The target is the bacterial bifunctional 3-phenylpropionate/cinnamic acid dioxygenase ferredoxin subunit.

Target sequence: MLRACTVDELPPGESVRIAGPEPIAVFNADGELYAIGDTCSHQDASLADGWLEGCFVECPLHAALFDLRTGLPSCLPAKEAVRTYEVRVEAGVIYVLAEAAGRAEDAA

Starting nanobody (VHH), numbered sequentially along the chain: QLQLVESGGGLVQAGGSLRLSCTASGSTSKEGWFRQGPGKEREFVAYINVKNGRTYYADSVKGRFTISRDNAKNTLYLQMNSLKSEDTAVYYCAAQAKGTTLPPVWGKGTRVTVSS

Backbone model:
Amino acid sequence: MLRACTVDELPPGESVRIAGPEPIAVFNADGELYAIGDTCSHQDASLADGWLEGCFVECPLHAALFDLRTGLPSCLPAKEAVRTYEVRVEAGVIYVLAEAAGRAEDAA
Amino acid sequence: QLQLVESGGGLVQAGGSLRLSCTASGSTSKEGWFRQGPGKEREFVAYINVKNGRTYYADSVKGRFTISRDNAKNTLYLQMNSLKSEDTAVYYCAAQAKGTTLPPVWGKGTRVTVSS
Repeated sequence: MLRACTVDELPPGESVRIAGPEPIAVFNADGELYAIGDTCSHQDASLADGWLEGCFVECPLHAALFDLRTGLPSCLPAKEAVRTYEVRVEAGVIYVLAEAAGRAEDAA
Repeated sequence: QLQLVESGGGLVQAGGSLRLSCTASGSTSKEGWFRQGPGKEREFVAYINVKNGRTYYADSVKGRFTISRDNAKNTLYLQMNSLKSEDTAVYYCAAQAKGTTLPPVWGKGTRVTVSS
């Protein structure tokens, strides 16, 4: 598990970035916590910096919206999805399960 | 409830400079400048994350425009240098209220005209 921050450090409407080789953005969208890959595939913008609207975040460089629940972009044919991560809260601290709940190479 | 008031637009010769201001009536988390030129769609110009200070710029303005913020005055700035005729547009500020996931609020806009 990767440590993001405390619950008190991430109030509703806020986001935080977990740095690393695969950076992760964590969002508090109206009291619900979501974690997705932080790198917008277009021009390496940080999604943690984006406009947070409901359960969507808009890339800061252009109007690409990503669904925080699925990682899917609003314009699927033109944009790549971002990975989603499970979020857990333990003793008032927010963690992200970076080792992935699913296996990336689990083919059929 | 969040309201944005832009100022600083005007007429300027090519190669000149202007500074736009946008004062917000409440706390914001994200702020940006957009512009709409004659017969064109509104386009992104510059963006700032108020929390961490990170900035983003459209390619067409990189190196000429600087977004910045005076936190004490709750005021967003756009310093525009080396202005070109293609920078002629109505400039809008947009901001997202802090602590919400509501859509951004937009100002009325301020006109910038760059004459040759």

All structures and binding effects described here come from prediction rather than measurement.

## Candidate 1: T101→R

Binder T101 rests against target D30, L52, E53 and G54, hydrogen bonding to D30 and the G54 backbone. Substituting arginine is predicted to impair binding severely. The model cannot place this candidate reliably. Although arginine complements the nearby acids in charge, it is probably too large for the space threonine occupies.

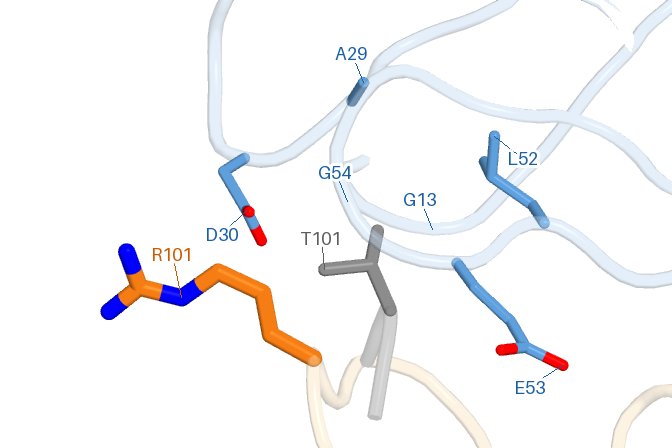
T101→R overlaid on the earlier design's pose, with the old side chain gray, the new one orange, and target G13, A29, D30, L52, E53 and G54 blue. Only one of the repeated predictions is pictured each time, with dashes for its possible hydrogen bonds; some don't hold up in repeat predictions, and the text doesn't count them.

## Candidate 2: Y56→K

Binder Y56 lies against target A45, D49, P60 and L61 and hydrogen bonds to D49 and the S46 backbone. With lysine here, predicted affinity is far lower, and no dependable complex emerges. A flexible, charged chain apparently cannot replace the ring's broad packing surface.

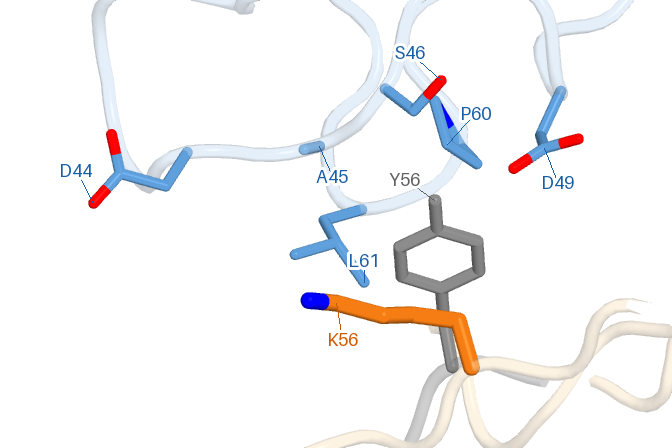
Y56→K beside target A45, S46, D49, P60 and L61.

## Candidate 3: Y56→Q

Glutamine replaces the same tyrosine, which spans target A45, S46, D49, P60 and L61. This candidate is much less likely to bind, by the model, and its placement is uncertain. Glutamine can form hydrogen bonds, so polarity alone seems insufficient without tyrosine's shape and reach.

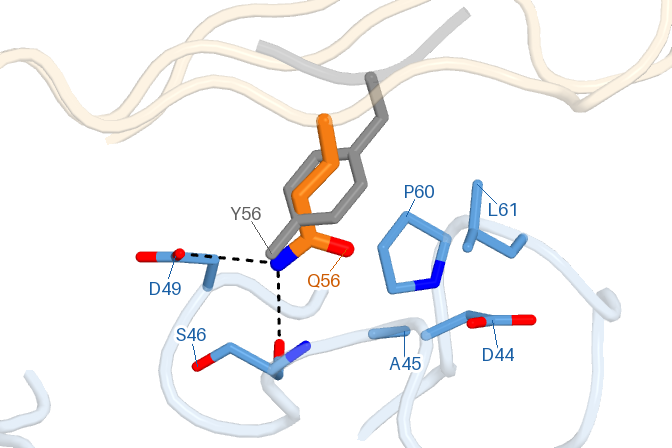
Y56→Q with target A45, S46, D49, P60 and L61.

## Candidate 4: R54→H

Binder R54 forms a salt bridge with target D49 but also sits near the positive charge of target R17. Histidine is predicted to improve binding, and this candidate replaces the starting design as the running best. H54 still lies against D49 and hydrogen bonds to it. Being mostly neutral, it plausibly keeps a useful contact while easing repulsion from R17.

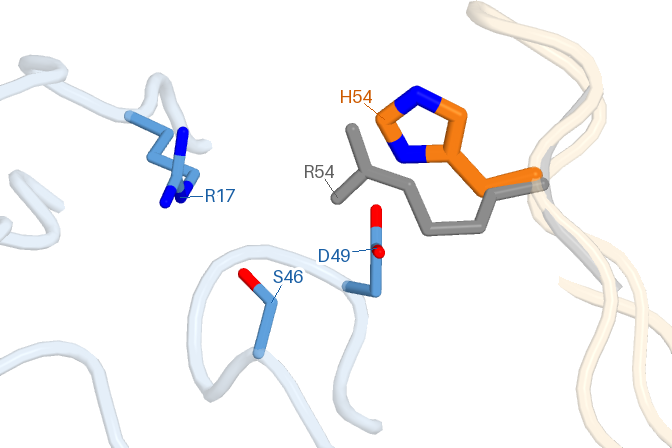
R54→H near target R17, S46 and D49.

## Candidate 5: N52→S

Binder N52 donates a hydrogen bond to target D49. Serine leaves predicted affinity essentially unchanged and is not carried forward. S52 preserves the bond, while binder N49 shifts its own to the D49 backbone, and binder K30 leaves D49 for the backbone of target G13. These exchanges appear to balance.

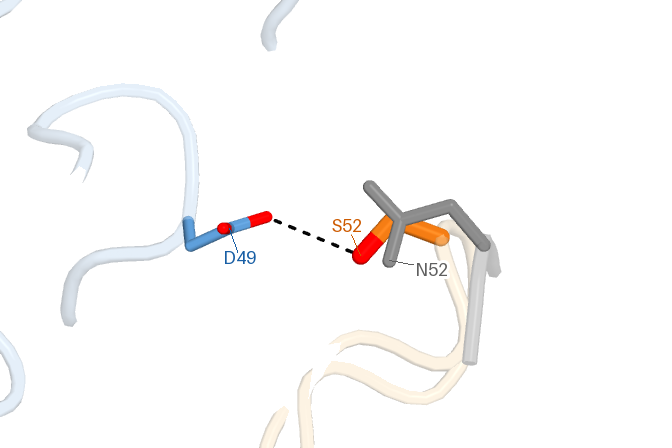
N52→S next to target D49.

## Candidate 6: P104→N

Binder P104 leans on target W51. With asparagine, the design is about as likely to bind, by the model, so the running best keeps proline. N104 also touches W51, suggesting that this contact does not require proline. Added packing by binder K30, Q96 and T101 brings no evident benefit.

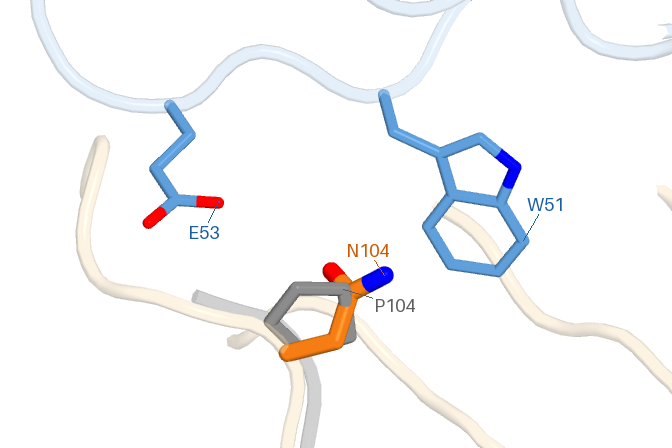
P104→N beside target W51 and E53.

## Candidate 7: T101→H

In the running best, binder T101 nestles among target A29, D30, L52 and E53, hydrogen bonding to D30 and, backbone to backbone, to G54. Predicted affinity is much lower with histidine. No reliable binding geometry is found, but the result fits the inference from arginine that this site has little spare room.

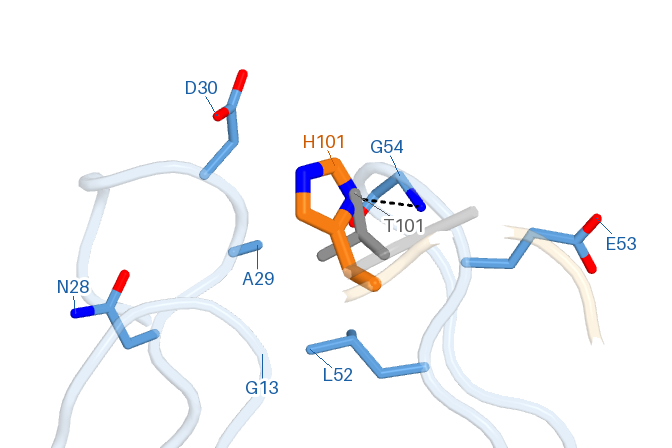
T101→H among target A29, D30, L52, E53 and G54.

## Candidate 8: P104→H

Histidine replaces the binder proline that contacts target W51. The substitution is predicted to improve binding and joins R54→H in the running best. H104 stays against W51 and hydrogen bonds to target E53 through both backbone and side chain. Asparagine also frees a backbone NH but gains neither bond, so histidine's size and geometry probably matter.

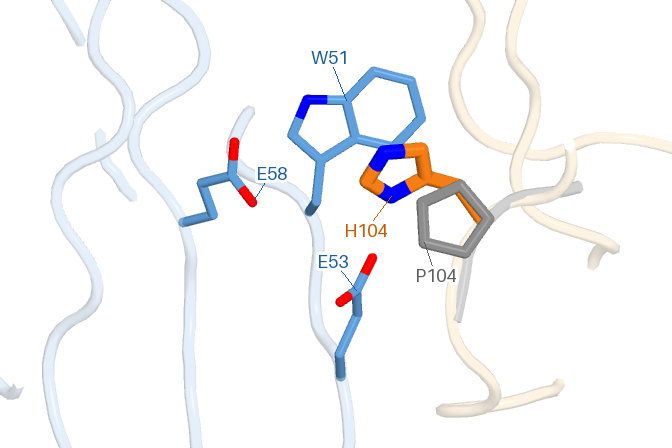
P104→H with target W51, E53 and E58.

## Candidate 9: T100→Q

Binder T100 only grazes target P12, G13 and L52. By the model, glutamine makes the design far less likely to bind. Q100 brushes the same residues just as lightly, so the contacts do not explain the loss.

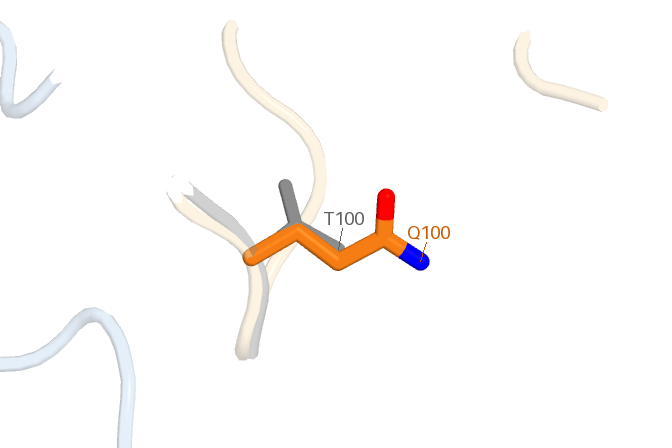
T100→Q, with no target residue close enough to be drawn.

## Candidate 10: K30→Y

Binder K30 runs alongside target D49, G50 and W51. Tyrosine is predicted to impair binding greatly. Y30 nevertheless keeps these contacts and adds a hydrogen bond to the G50 backbone, while binder T101 loses touch with target A29. Removing a positive charge beside an acidic surface may outweigh the new bond.

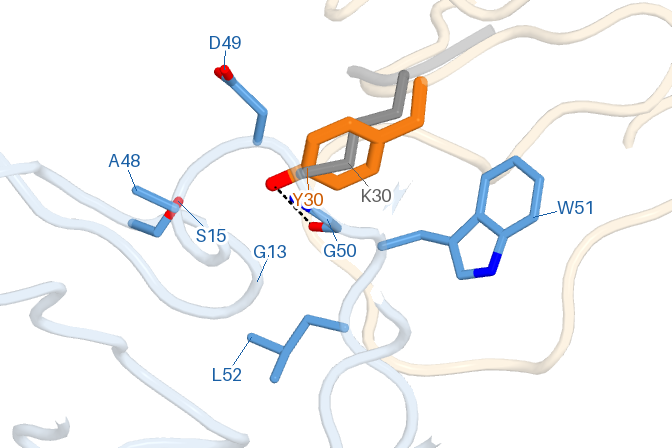
K30→Y near target D49, G50 and W51.

## Candidate 11: K30→D

Aspartate takes the place of the same lysine beside target D49, G50 and W51. Predicted affinity is far lower, and the model settles on no trustworthy arrangement. Like tyrosine, aspartate removes the positive charge, and it may also repel D49.

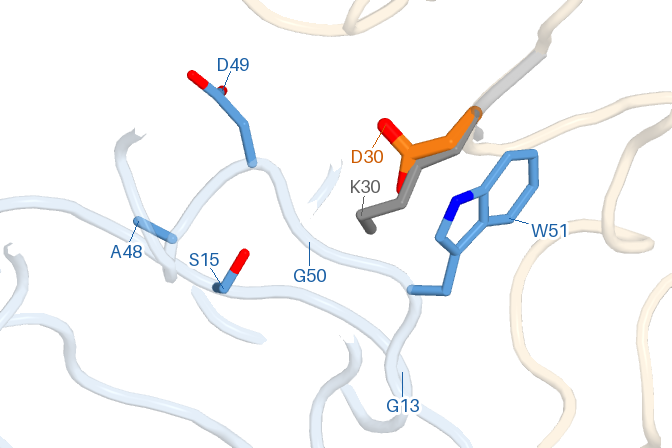
K30→D overlaid on the earlier design's pose, near target D49, G50 and W51.

## Candidate 12: P103→E

Binder P103 makes only glancing contact with target E53. The glutamate candidate is much less likely to bind, by the model. E103 finds no stable partner, binder T101 loses its contact with E53 and its backbone bond to target G54, and binder H104 loses its backbone bond to E53. Proline probably holds this loop in shape, and charge repulsion from E53 may add to the cost.

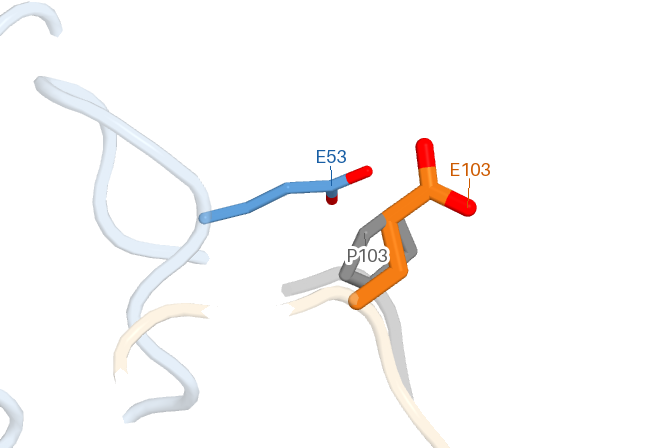
P103→E beside target E53.

## Candidate 13: Y47→F

Binder Y47 sits against target D49, W51 and P60 and hydrogen bonds to the D49 backbone. Predicted affinity is higher with phenylalanine, and the running best becomes Y47→F/R54→H/P104→H. F47 retains the packing without the hydrogen bond. Perhaps that bond does not repay the cost of taking the hydroxyl out of water, though the contacts alone do not establish this.

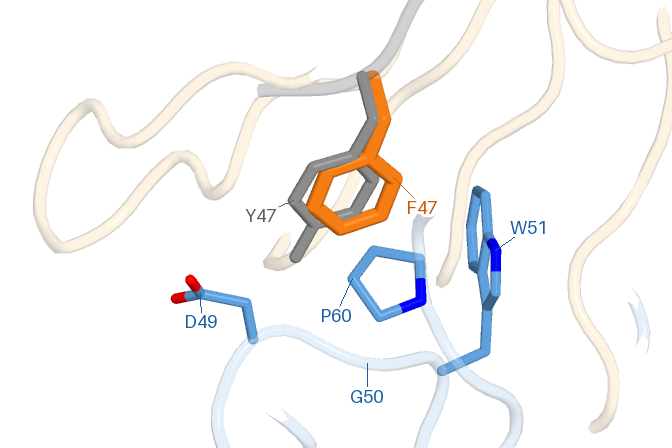
Y47→F with target D49, G50, W51 and P60.

## Candidate 14: E31→P

Binder E31 scarcely reaches target W51. Proline is predicted to impair binding sharply. P31 has no persistent target contact, and although binder K30 gains hydrogen bonds to target S15, A48 and W51, binder Q96 and T101 lose packing against target W51 and G54, respectively. Proline may distort the backbone and displace neighboring loops.

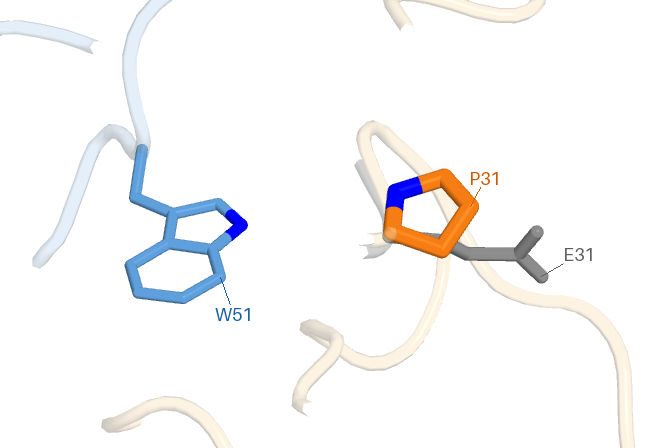
E31→P near target W51.

## Candidate 15: T101→K

Binder T101 contacts target A29, D30, L52, E53 and G54, with hydrogen bonds to D30 and G54. Lysine gives a much lower predicted affinity. K101 lies against D30 and forms a salt bridge with it, but gives up the other contacts. As with arginine and histidine, a larger side chain seems unable to reproduce threonine's fit.

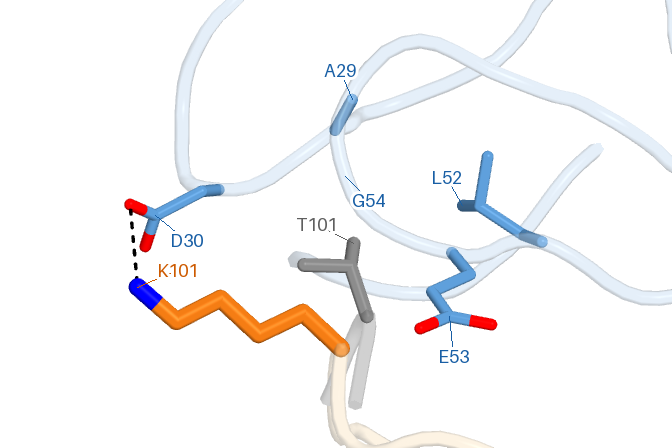
T101→K among target A29, D30, L52, E53 and G54.

## Candidate 16: L102→W

Binder L102 lightly touches target E53. With tryptophan, the design is far less likely to bind, by the model, and the running best stands. W102 merely skims target L52, while binder T101 loses packing against target G54 and binder H104 loses its backbone bond to E53. The bulky ring probably unsettles the loop.

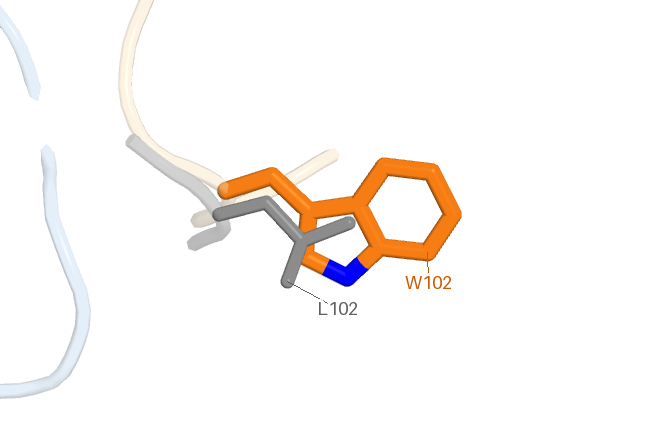
L102→W, with no target residue near enough to be shown.

## What the target wants from a binder

The best design overall is Y47→F/R54→H/P104→H. Its predicted affinity is far higher than that of the starting design, and its interface is modelled with confidence.

Final sequence: QLQLVESGGGLVQAGGSLRLSCTASGSTSKEGWFRQGPGKEREFVAFINVKNGHTYYADSVKGRFTISRDNAKNTLYLQMNSLKSEDTAVYYCAAQAKGTTLPHVWGKGTRVTVSS

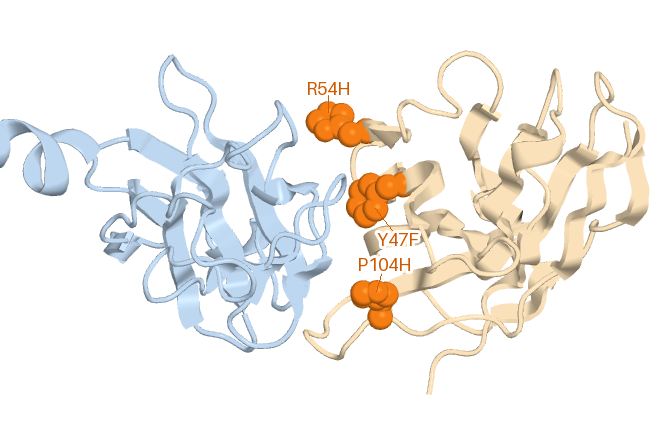
The final complex, with the target pale blue, the binder pale orange and the side chains of Y47→F/R54→H/P104→H as orange spheres.

The predictions favor a binder organized around target D49 and W51. D49 accepts hydrogen bonds from binder N49, N52, H54 and Y56, with serine an equal alternative at 52. W51 is surrounded by binder K30, F34, F47, Q96 and H104. Elsewhere, binder F44 meets target L61 and binder K51 pairs with target E14, although no candidate tests either.

On the binder, the preferred side chains are lysine at 30, an aromatic ring without a hydroxyl at 47, a mostly neutral donor at 54, tyrosine at 56, compact threonine at 101, and a histidine at 104 that reaches target E53.

The predictions argue against enlarging binder residue 101, removing the ring at 56 or losing the charge at 30, and against adding positive charge merely because a target acid is near. They also favor retaining binder E31, T100, L102 and P103, which hardly touch the target yet carry a large predicted cost for each substitution tried.